# Editing a helical minibinder against a nucleoid-associated protein

The target is a nucleoid-associated protein from Halanaerobiaceae, possibly a single domain of it.

Target sequence: MNNMDDIMGQIAVIKQRMNQLQEELKKTKVNGSDDDKIITVIVSGSGQVIDYEFDLKKIEIFDQEKLIKSLIEATNRGLTAARELEAKKKKEIVGTVDIPNIPGLF

Starting binder, 81 residues: MSDEEEIRRLKKAKKLIKNLIKYVTKELKKKIKKKPENGEDIDDEDIRLLKQIIKVLEKKLKRIAKELKKLEKKVKKEKKK

Modelled complex:
């Protein structure tokens, strides 16, 4: 016996939680820094660059080539952290709903 | 620590952030150039990201420049007393 109403209900719950997740991610912040912590990027969970913080004491010591590398490194790490946060949250949503394993359904 | 030391650090930060903006702007221009060959906007996310980074860095530069002017005025007033 197929229970398509239960399957459609589970799909609707997943869609609703995915929409809620997208709004939550916009309000969540993650950080990325270079190895020397000269530059820190603040990125939303939705992947938007919000701000940069510079350590003024360290920026005085280092030259422009180092700061360019630090910008790239920090930005990439912040964006990766945002993508990892989103992936983790999506996995949690799918794992909280149980889609029936009905033989012959597909 | 001292206001003069902070002024020196802010001046260097201002110069280096200007150069970071120049670098990212150069990378943005490279991305825009390559897109006409395909006629598609496949790299729109990269272009949007680079524009966003420039905007955020420019905002940070303005804040640093404002703080620098404020601190320079403070030191100038203290020397006249």
């Amino acid at each position: 016996m197929n229970n398509m109403d239960d399957i459609m209900g589970q799909i609707a719950v997943i869609k609703q939680r995915m929409n809620q997740l997208q709004e939550e991610l916009k309000k969540t912040k993650v950080n990325g820094s270079d190895d020397d912590k000269i530059i820190t990027v603040i990125v939303s969970g939705s992947g938007q660059v919000i701000d940069y913080e510079f350590d003024l004491k360290k920026i005085e010591i280092f030259d422009q080539e180092k700061l360019i590398k630090s910008l790239i490194e920090a930005t990439n790490r912040g964006l990766t952290a945002a993508r990892e946060l989103e992936a983790k949250k999506k996995k949690e949503i799918v794992g909280t709903v149980d889609i029936p394993n009905i033989p012959g359904l597909f | 620590m001292s206001d003069e030391e902070e002024i020196r650090r802010l001046k260097k930060a201002k110069k280096l952030i200007k150069n970071l903006i120049k670098y990212v702007t150069k990378e943005l221009k490279k991305k825009i150039k390559k897109k006409p060959e395909n006629g598609e906007d496949i790299d729109d996310e990269d272009i949007r990201l680079l524009k966003q980074i420039i905007k955020v860095l420019e905002k940070k530069l303005k804040r640093i420049a404002k703080e620098l002017k404020k601190l320079e005025k403070k030191v100038k007033k203290e020397k006249k007393k």

The site combines a strand and adjoining loop, from target Gln48 to Phe54, with a helical surface that includes Ile59, Glu60, Gln64, Ile68 and Leu71. Two binder helices lie against it. All structures and outcomes here are computed predictions, not laboratory measurements. Edits always refer to the binder, and the running best begins as the starting design.

## 1. R9S and Q52F

Problem: Binder Arg9 forms a salt bridge with target Glu60, and binder Gln52 hydrogen-bonds to target Gln48 and the Val49 backbone. Is this variant likely to gain or lose affinity?

Solution: It is likely to lose a great deal, and no reliable complex is predicted. Losing polar anchors on both helices may be responsible, but the edits cannot be separated.

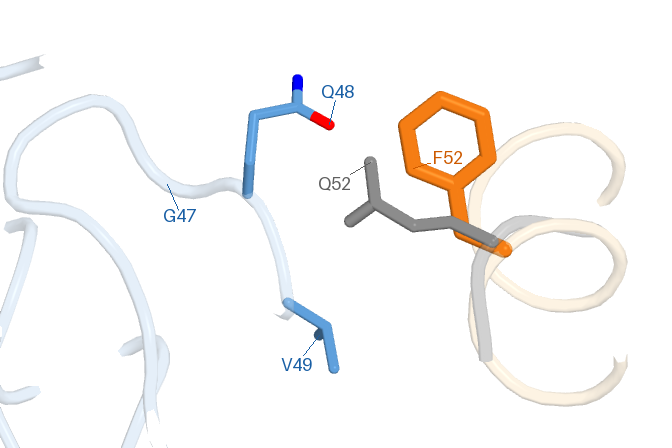
Q52F beside target Gly47, Gln48 and Val49; in close-ups the old side chain is gray, the new one orange and the target blue. In every panel, a dashed line is a polar contact in that particular model; only those that persist from model to model count as bonds in the text.

## 2. R9I and K60H

Problem: Binder Arg9 pairs with target Glu60, and binder Lys60 with target Glu53. A colleague expects this variant to bind more poorly. Do the predictions agree?

Solution: Yes, predicted binding is weaker. Ile9 meets target Leu56, and His60 keeps a hydrogen bond to the target's Tyr52 backbone. Both salt bridges vanish, which may explain the loss.

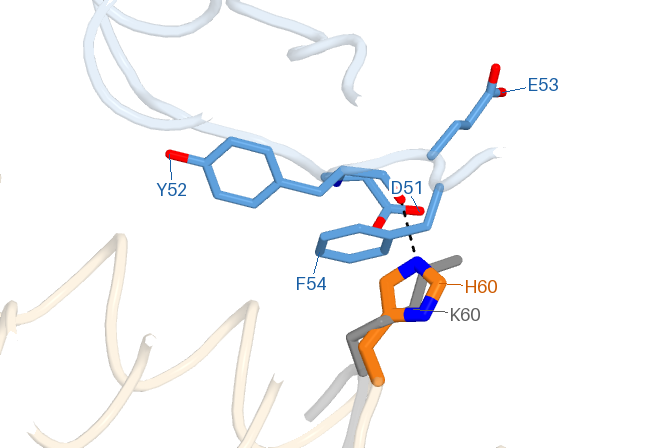
K60H with target Asp51, Tyr52, Glu53 and Phe54.

## 3. I53L

Problem: Binder Ile53 rests against target Tyr52. Is this variant predicted to be the better binder?

Solution: No, it is predicted to be far worse. Leu53 leaves Tyr52 for target Val49 and Thr75. Leucine branches farther from the backbone than isoleucine, and that shape probably fits this spot badly.

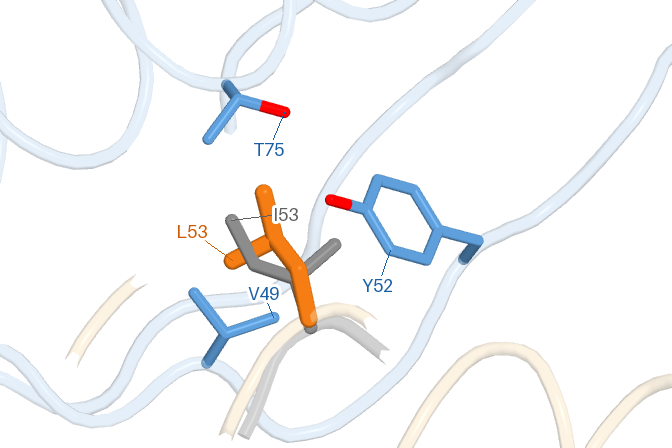
I53L with target Val49, Tyr52 and Thr75.

## 4. K12Q and I53A

Problem: Binder Lys12 hydrogen-bonds to the backbone of target Glu60, and binder Ile53 touches target Tyr52. Is affinity likely to rise or fall?

Solution: Neither; it probably holds. Gln12 hydrogen-bonds to Glu60 and Ala53 still reaches Tyr52, suggesting that position 53 needs little bulk.

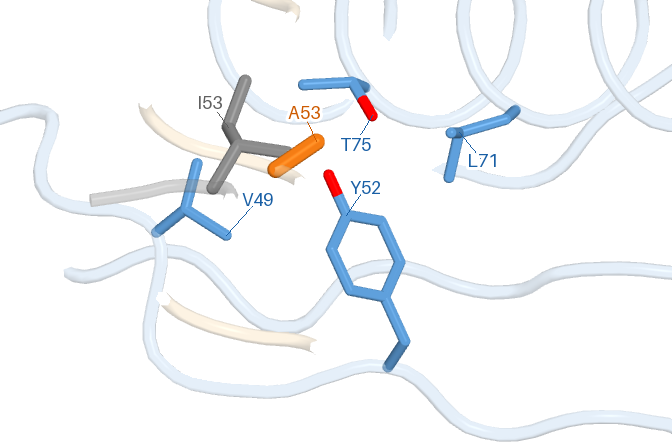
I53A with target Val49, Tyr52, Leu71 and Thr75.

## 5. V56I

Problem: Binder Val56 lies along the target from Val49 to Tyr52. Is a colleague right to expect weaker binding from this variant?

Solution: Yes, it is predicted to bind more weakly. Ile56 loses contact with target Tyr52. The extra carbon may hold the helix away from the strand.

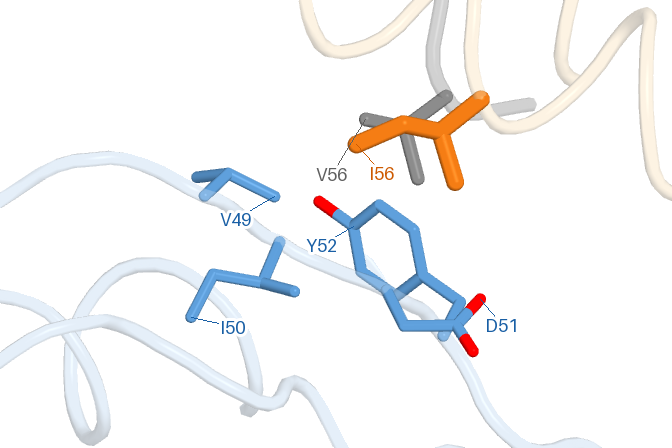
V56I with target Val49, Ile50, Asp51 and Tyr52.

## 6. V56A

Problem: Binder Val56 touches target Val49, Ile50, Asp51 and Tyr52. Is the alanine variant predicted to bind better?

Solution: Yes, it is predicted to be better and becomes the running best. Ala56 keeps target Val49 and Tyr52, while binder Leu49 gains target Thr75. A small, helix-favoring residue may let the helix settle more comfortably.

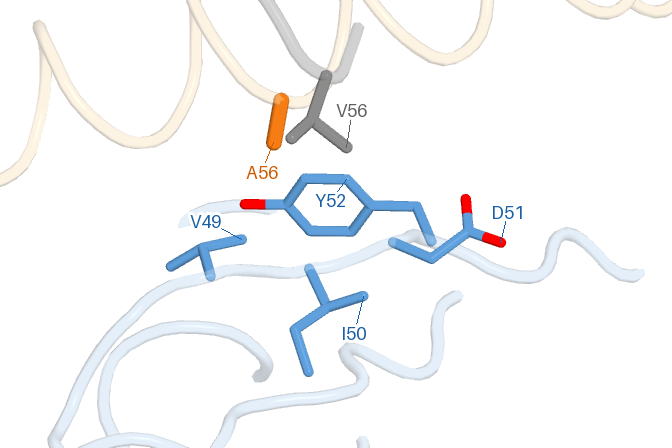
V56A with target Val49, Ile50, Asp51 and Tyr52.

## 7. Y23A and I53T

Problem: With V56A carried forward, binder Tyr23 hydrogen-bonds to target Gln64 and touches Ile68, while binder Ile53 meets target Leu71 and Thr75. Is a gain or loss of affinity likely?

Solution: A loss is likely. Ala23 retains only target Ile68, and Thr53 only Leu71. Reduced nonpolar coverage at either position could be the cause.

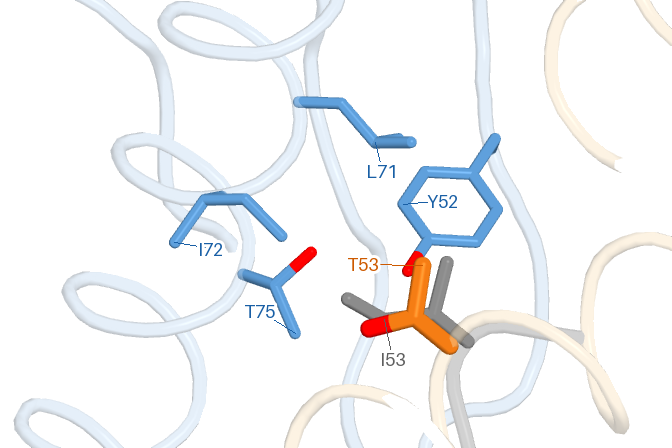
I53T with target Tyr52, Leu71, Ile72 and Thr75.

## 8. E58K

Problem: Binder Glu58 has no lasting contact with the target. A colleague expects this charge reversal to weaken binding. Does it?

Solution: No, predicted binding is comparable. Lys58 also stays clear of the target, so its charge probably matters little.

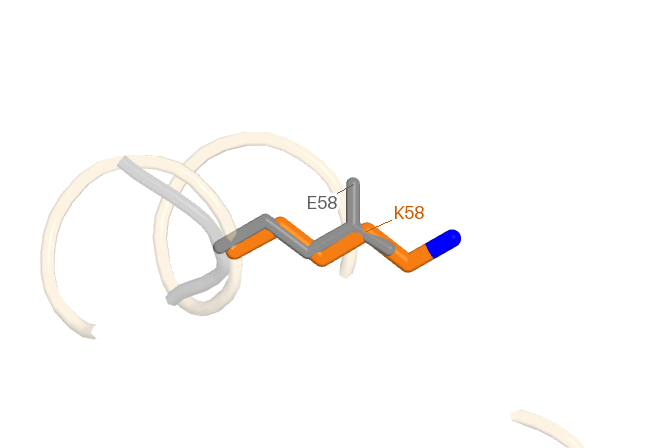
E58K, with no target residue near enough to draw.

## 9. Y23K and V24L

Problem: Binder Tyr23 contacts target Gln64 and Ile68, and binder Val24 grazes target Ile68 and Leu71. Is this variant predicted to be better?

Solution: No, it is predicted to be comparable. Lys23 keeps both neighbors without the hydrogen bond, and Leu24 meets Ile68. Lysine's long carbon chain may stand in for the ring.

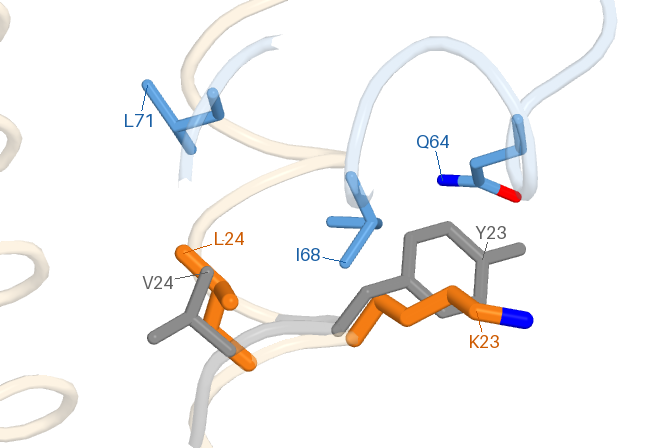
Y23K and V24L with target Gln64, Ile68 and Leu71.

## 10. L16Q and I17M

Problem: Binder Leu16 touches target Phe54 and Ile59, and binder Ile17 touches Phe54. Which way is affinity likely to move?

Solution: It probably stays level. Gln16 lies against target Ile59 and Leu67 and hydrogen-bonds to the Phe62 backbone, perhaps offsetting the cost of its polarity. Met17 keeps Phe54.

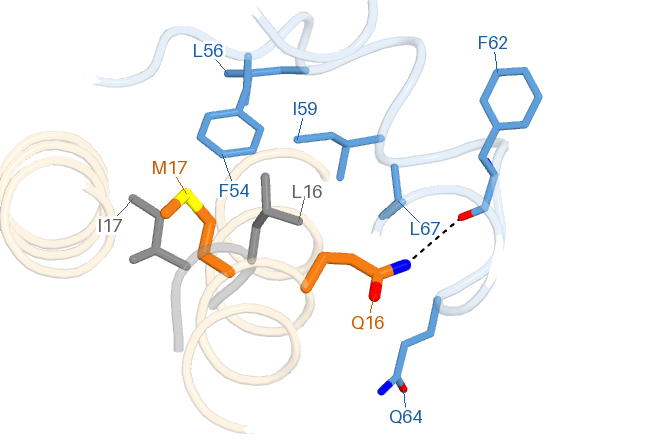
L16Q and I17M with target Phe54, Leu56, Ile59, Phe62, Gln64 and Leu67.

## 11. L50W

Problem: Binder Leu50 makes no consistent target contact. Is a colleague right to expect poorer binding with tryptophan?

Solution: No, predicted binding is similar. Trp50 finds no steady partner either, so the larger ring apparently adds nothing to the interface.

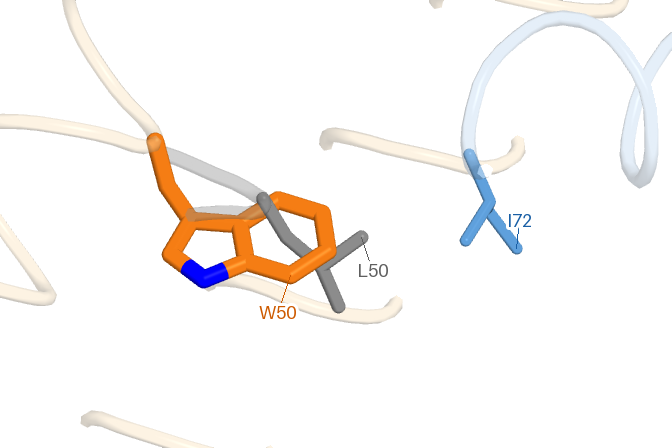
L50W near target Ile72.

## 12. L49I and L57E

Problem: Binder Leu49 touches target Thr75, and binder Leu57 sits against target Tyr52. Is this variant predicted to be the better binder?

Solution: No, it is predicted to be far worse, with no dependable placement on the target. Burying a charge at position 57 is a plausible cause, though L49I may contribute.

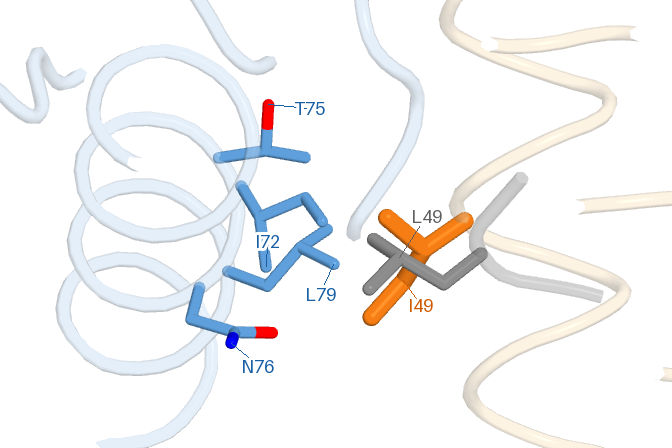
L49I with target Ile72, Thr75, Asn76 and Leu79.

## 13. R9M and L49Y

Problem: In the running best, binder Arg9 touches target Leu56, and binder Leu49 touches target Thr75. Is affinity likely to be gained or lost?

Solution: Probably neither. Met9 meets target Leu56 and Lys57, while Tyr49 spans Thr75 and Leu79 and hydrogen-bonds to Asn76. These added contacts bring no net predicted benefit.

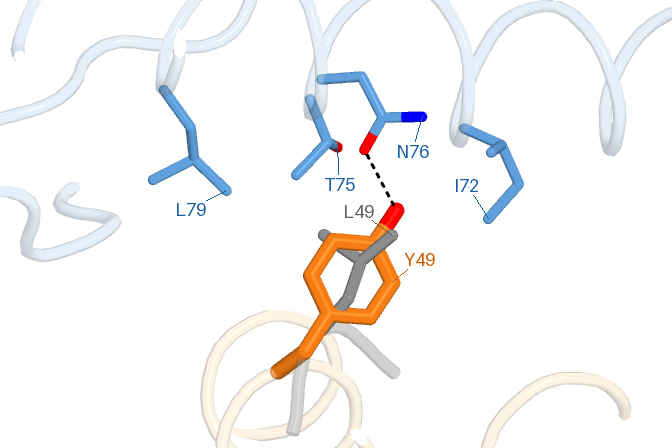
L49Y with target Ile72, Thr75, Asn76 and Leu79.

## 14. R63K

Problem: Binder Arg63 forms a salt bridge with target Asp51. A colleague expects lysine to bind more poorly. Is that so?

Solution: No, predicted binding is comparable. The shorter Lys63 only brushes Asp51, suggesting that this bridge is dispensable.

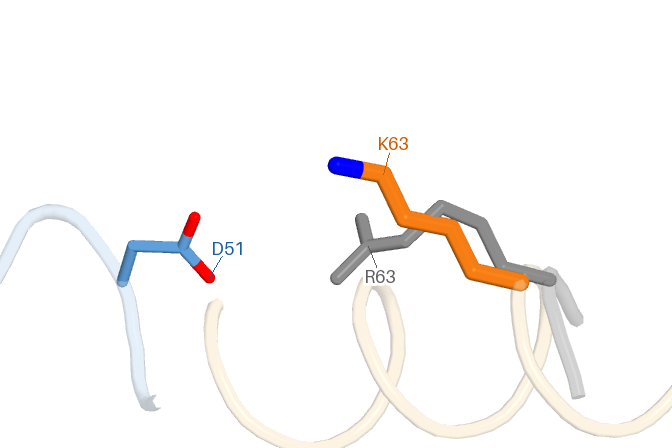
R63K near target Asp51, with the old binder laid onto the new pose.

## 15. L49Y

Problem: Binder Leu49 contacts target Thr75. Is tyrosine, on its own, predicted to improve binding?

Solution: No, the prediction is about the same. Tyr49 touches target Leu79, and the Asn76 hydrogen bond does not recur, so that bond may be incidental.

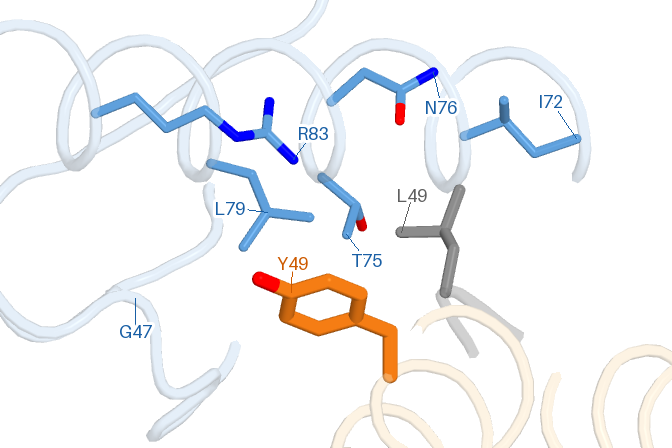
L49Y with target Gly47, Ile72, Thr75, Asn76, Leu79 and Arg83.

## 16. L57A

Problem: Binder Leu57 presses against target Tyr52. Is this variant likely to gain or lose affinity?

Solution: It is likely to lose heavily, and no reliable complex emerges. This single edit, consistent with the L57E variant, suggests that leucine's nonpolar bulk supports the interface, the binder's own fold, or both.

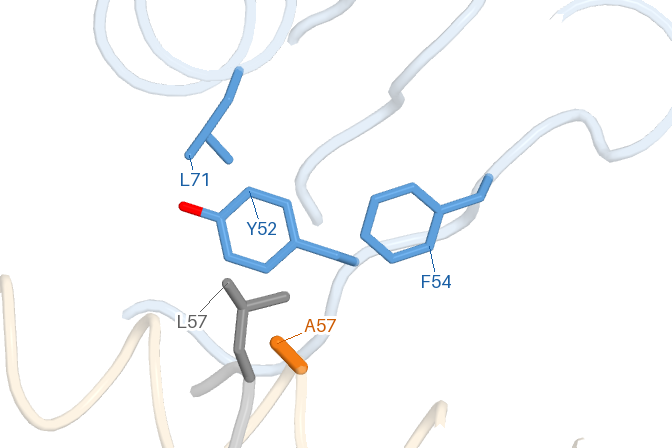
L57A with target Tyr52, Phe54 and Leu71.

## 17. L49D

Problem: Binder Leu49 lies against target Thr75. Is a colleague right to expect weaker binding with aspartate?

Solution: No, predicted binding is comparable, although the binder shifts. Asp49 just skims target Gly47 and Leu79. Tolerance of both tyrosine and aspartate suggests a peripheral position.

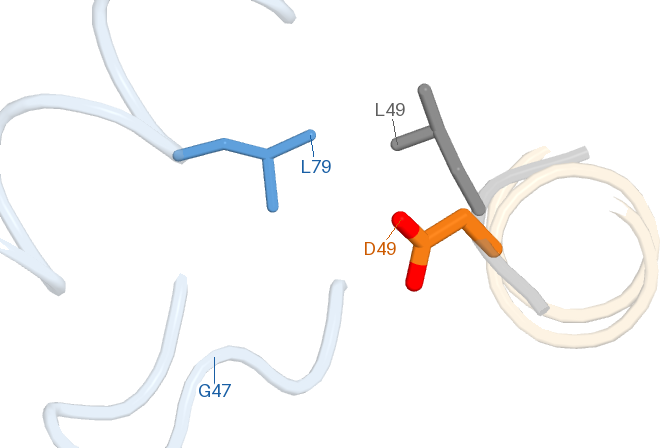
L49D near target Gly47 and Leu79, with the old binder laid onto the new pose.

## 18. A56T

Problem: Binder Ala56 touches target Val49 and Tyr52. Is this variant predicted to be better?

Solution: No, it is predicted to be comparable. Thr56 adds target Asp51 and a hydrogen bond to the Val49 backbone. Threonine is about valine's size, so that bond may compensate for the bulk.

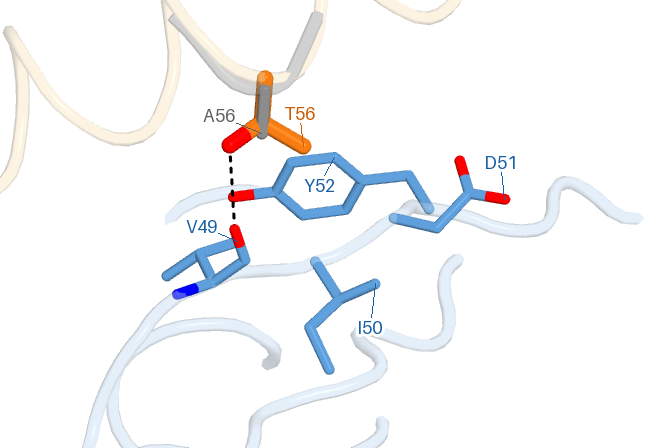
A56T with target Val49, Ile50, Asp51 and Tyr52.

## 19. R9L and N19F

Problem: Binder Arg9 touches target Leu56, while binder Asn19 has no steady partner in the running best. Is affinity likely to rise or fall?

Solution: It is likely to rise, and this variant becomes the running best. Leu9 keeps target Leu56, Phe19 covers target Gln64 and Ile68, and binder Leu16 and Leu20 gain target Leu67. A broader nonpolar surface is a plausible reason, though neither edit is tested alone.

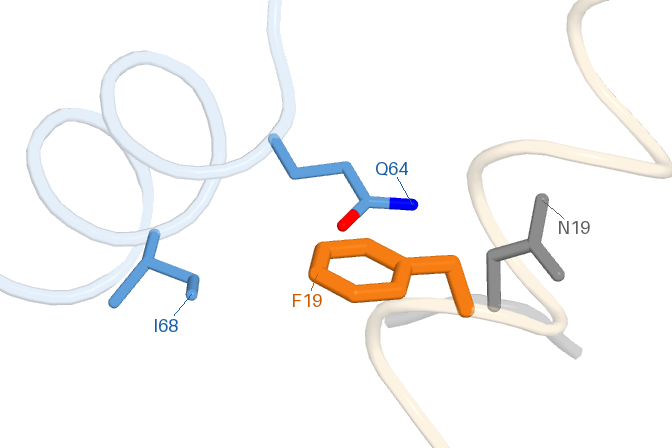
N19F with target Gln64 and Ile68.

## The final design and the target's preferences

The overall best carries R9L, N19F and V56A. It is predicted to bind better than the start, with a confidently modelled interface.

Final sequence: MSDEEEIRLLKKAKKLIKFLIKYVTKELKKKIKKKPENGEDIDDEDIRLLKQIIKALEKKLKRIAKELKKLEKKVKKEKKK

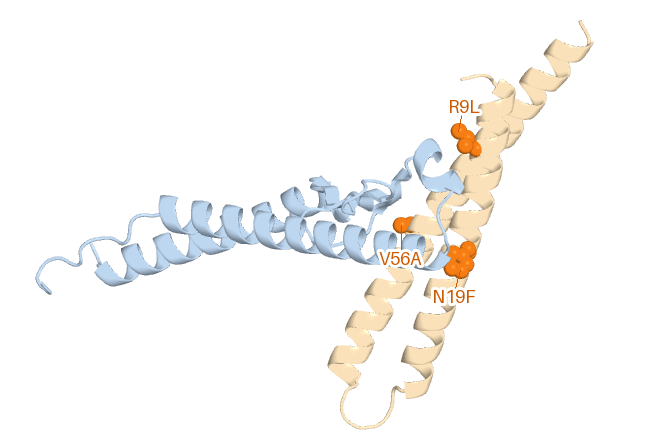
The final complex, with the target pale blue, the binder pale orange and side chains that differ from the start as orange spheres.

The predictions favor a nonpolar center with tolerant edges. On the binder's first helix, positions 16, 17 and 20 cover target Phe54, Ile59, Leu67 and Leu71, mostly through nonpolar side chains, although glutamine is accepted at 16 alongside Met17. Leu9 and Phe19 are favored as a pair, extending this surface toward target Leu56 and Ile68.

On the second helix, the predictions favor leucine at 57, alanine or threonine at 56, and isoleucine at 53, where alanine also appears tolerable. All three face target Tyr52. Binder Gln52 and Lys60 provide polar links to target Gln48 and Glu53 and are prudent to keep, although each is replaced only together with Arg9. Binder positions 49, 50, 58 and 63 look more permissive.

The changes to avoid, by these predictions, are leucine at 53, isoleucine at 56, and a small or charged residue in place of Leu57.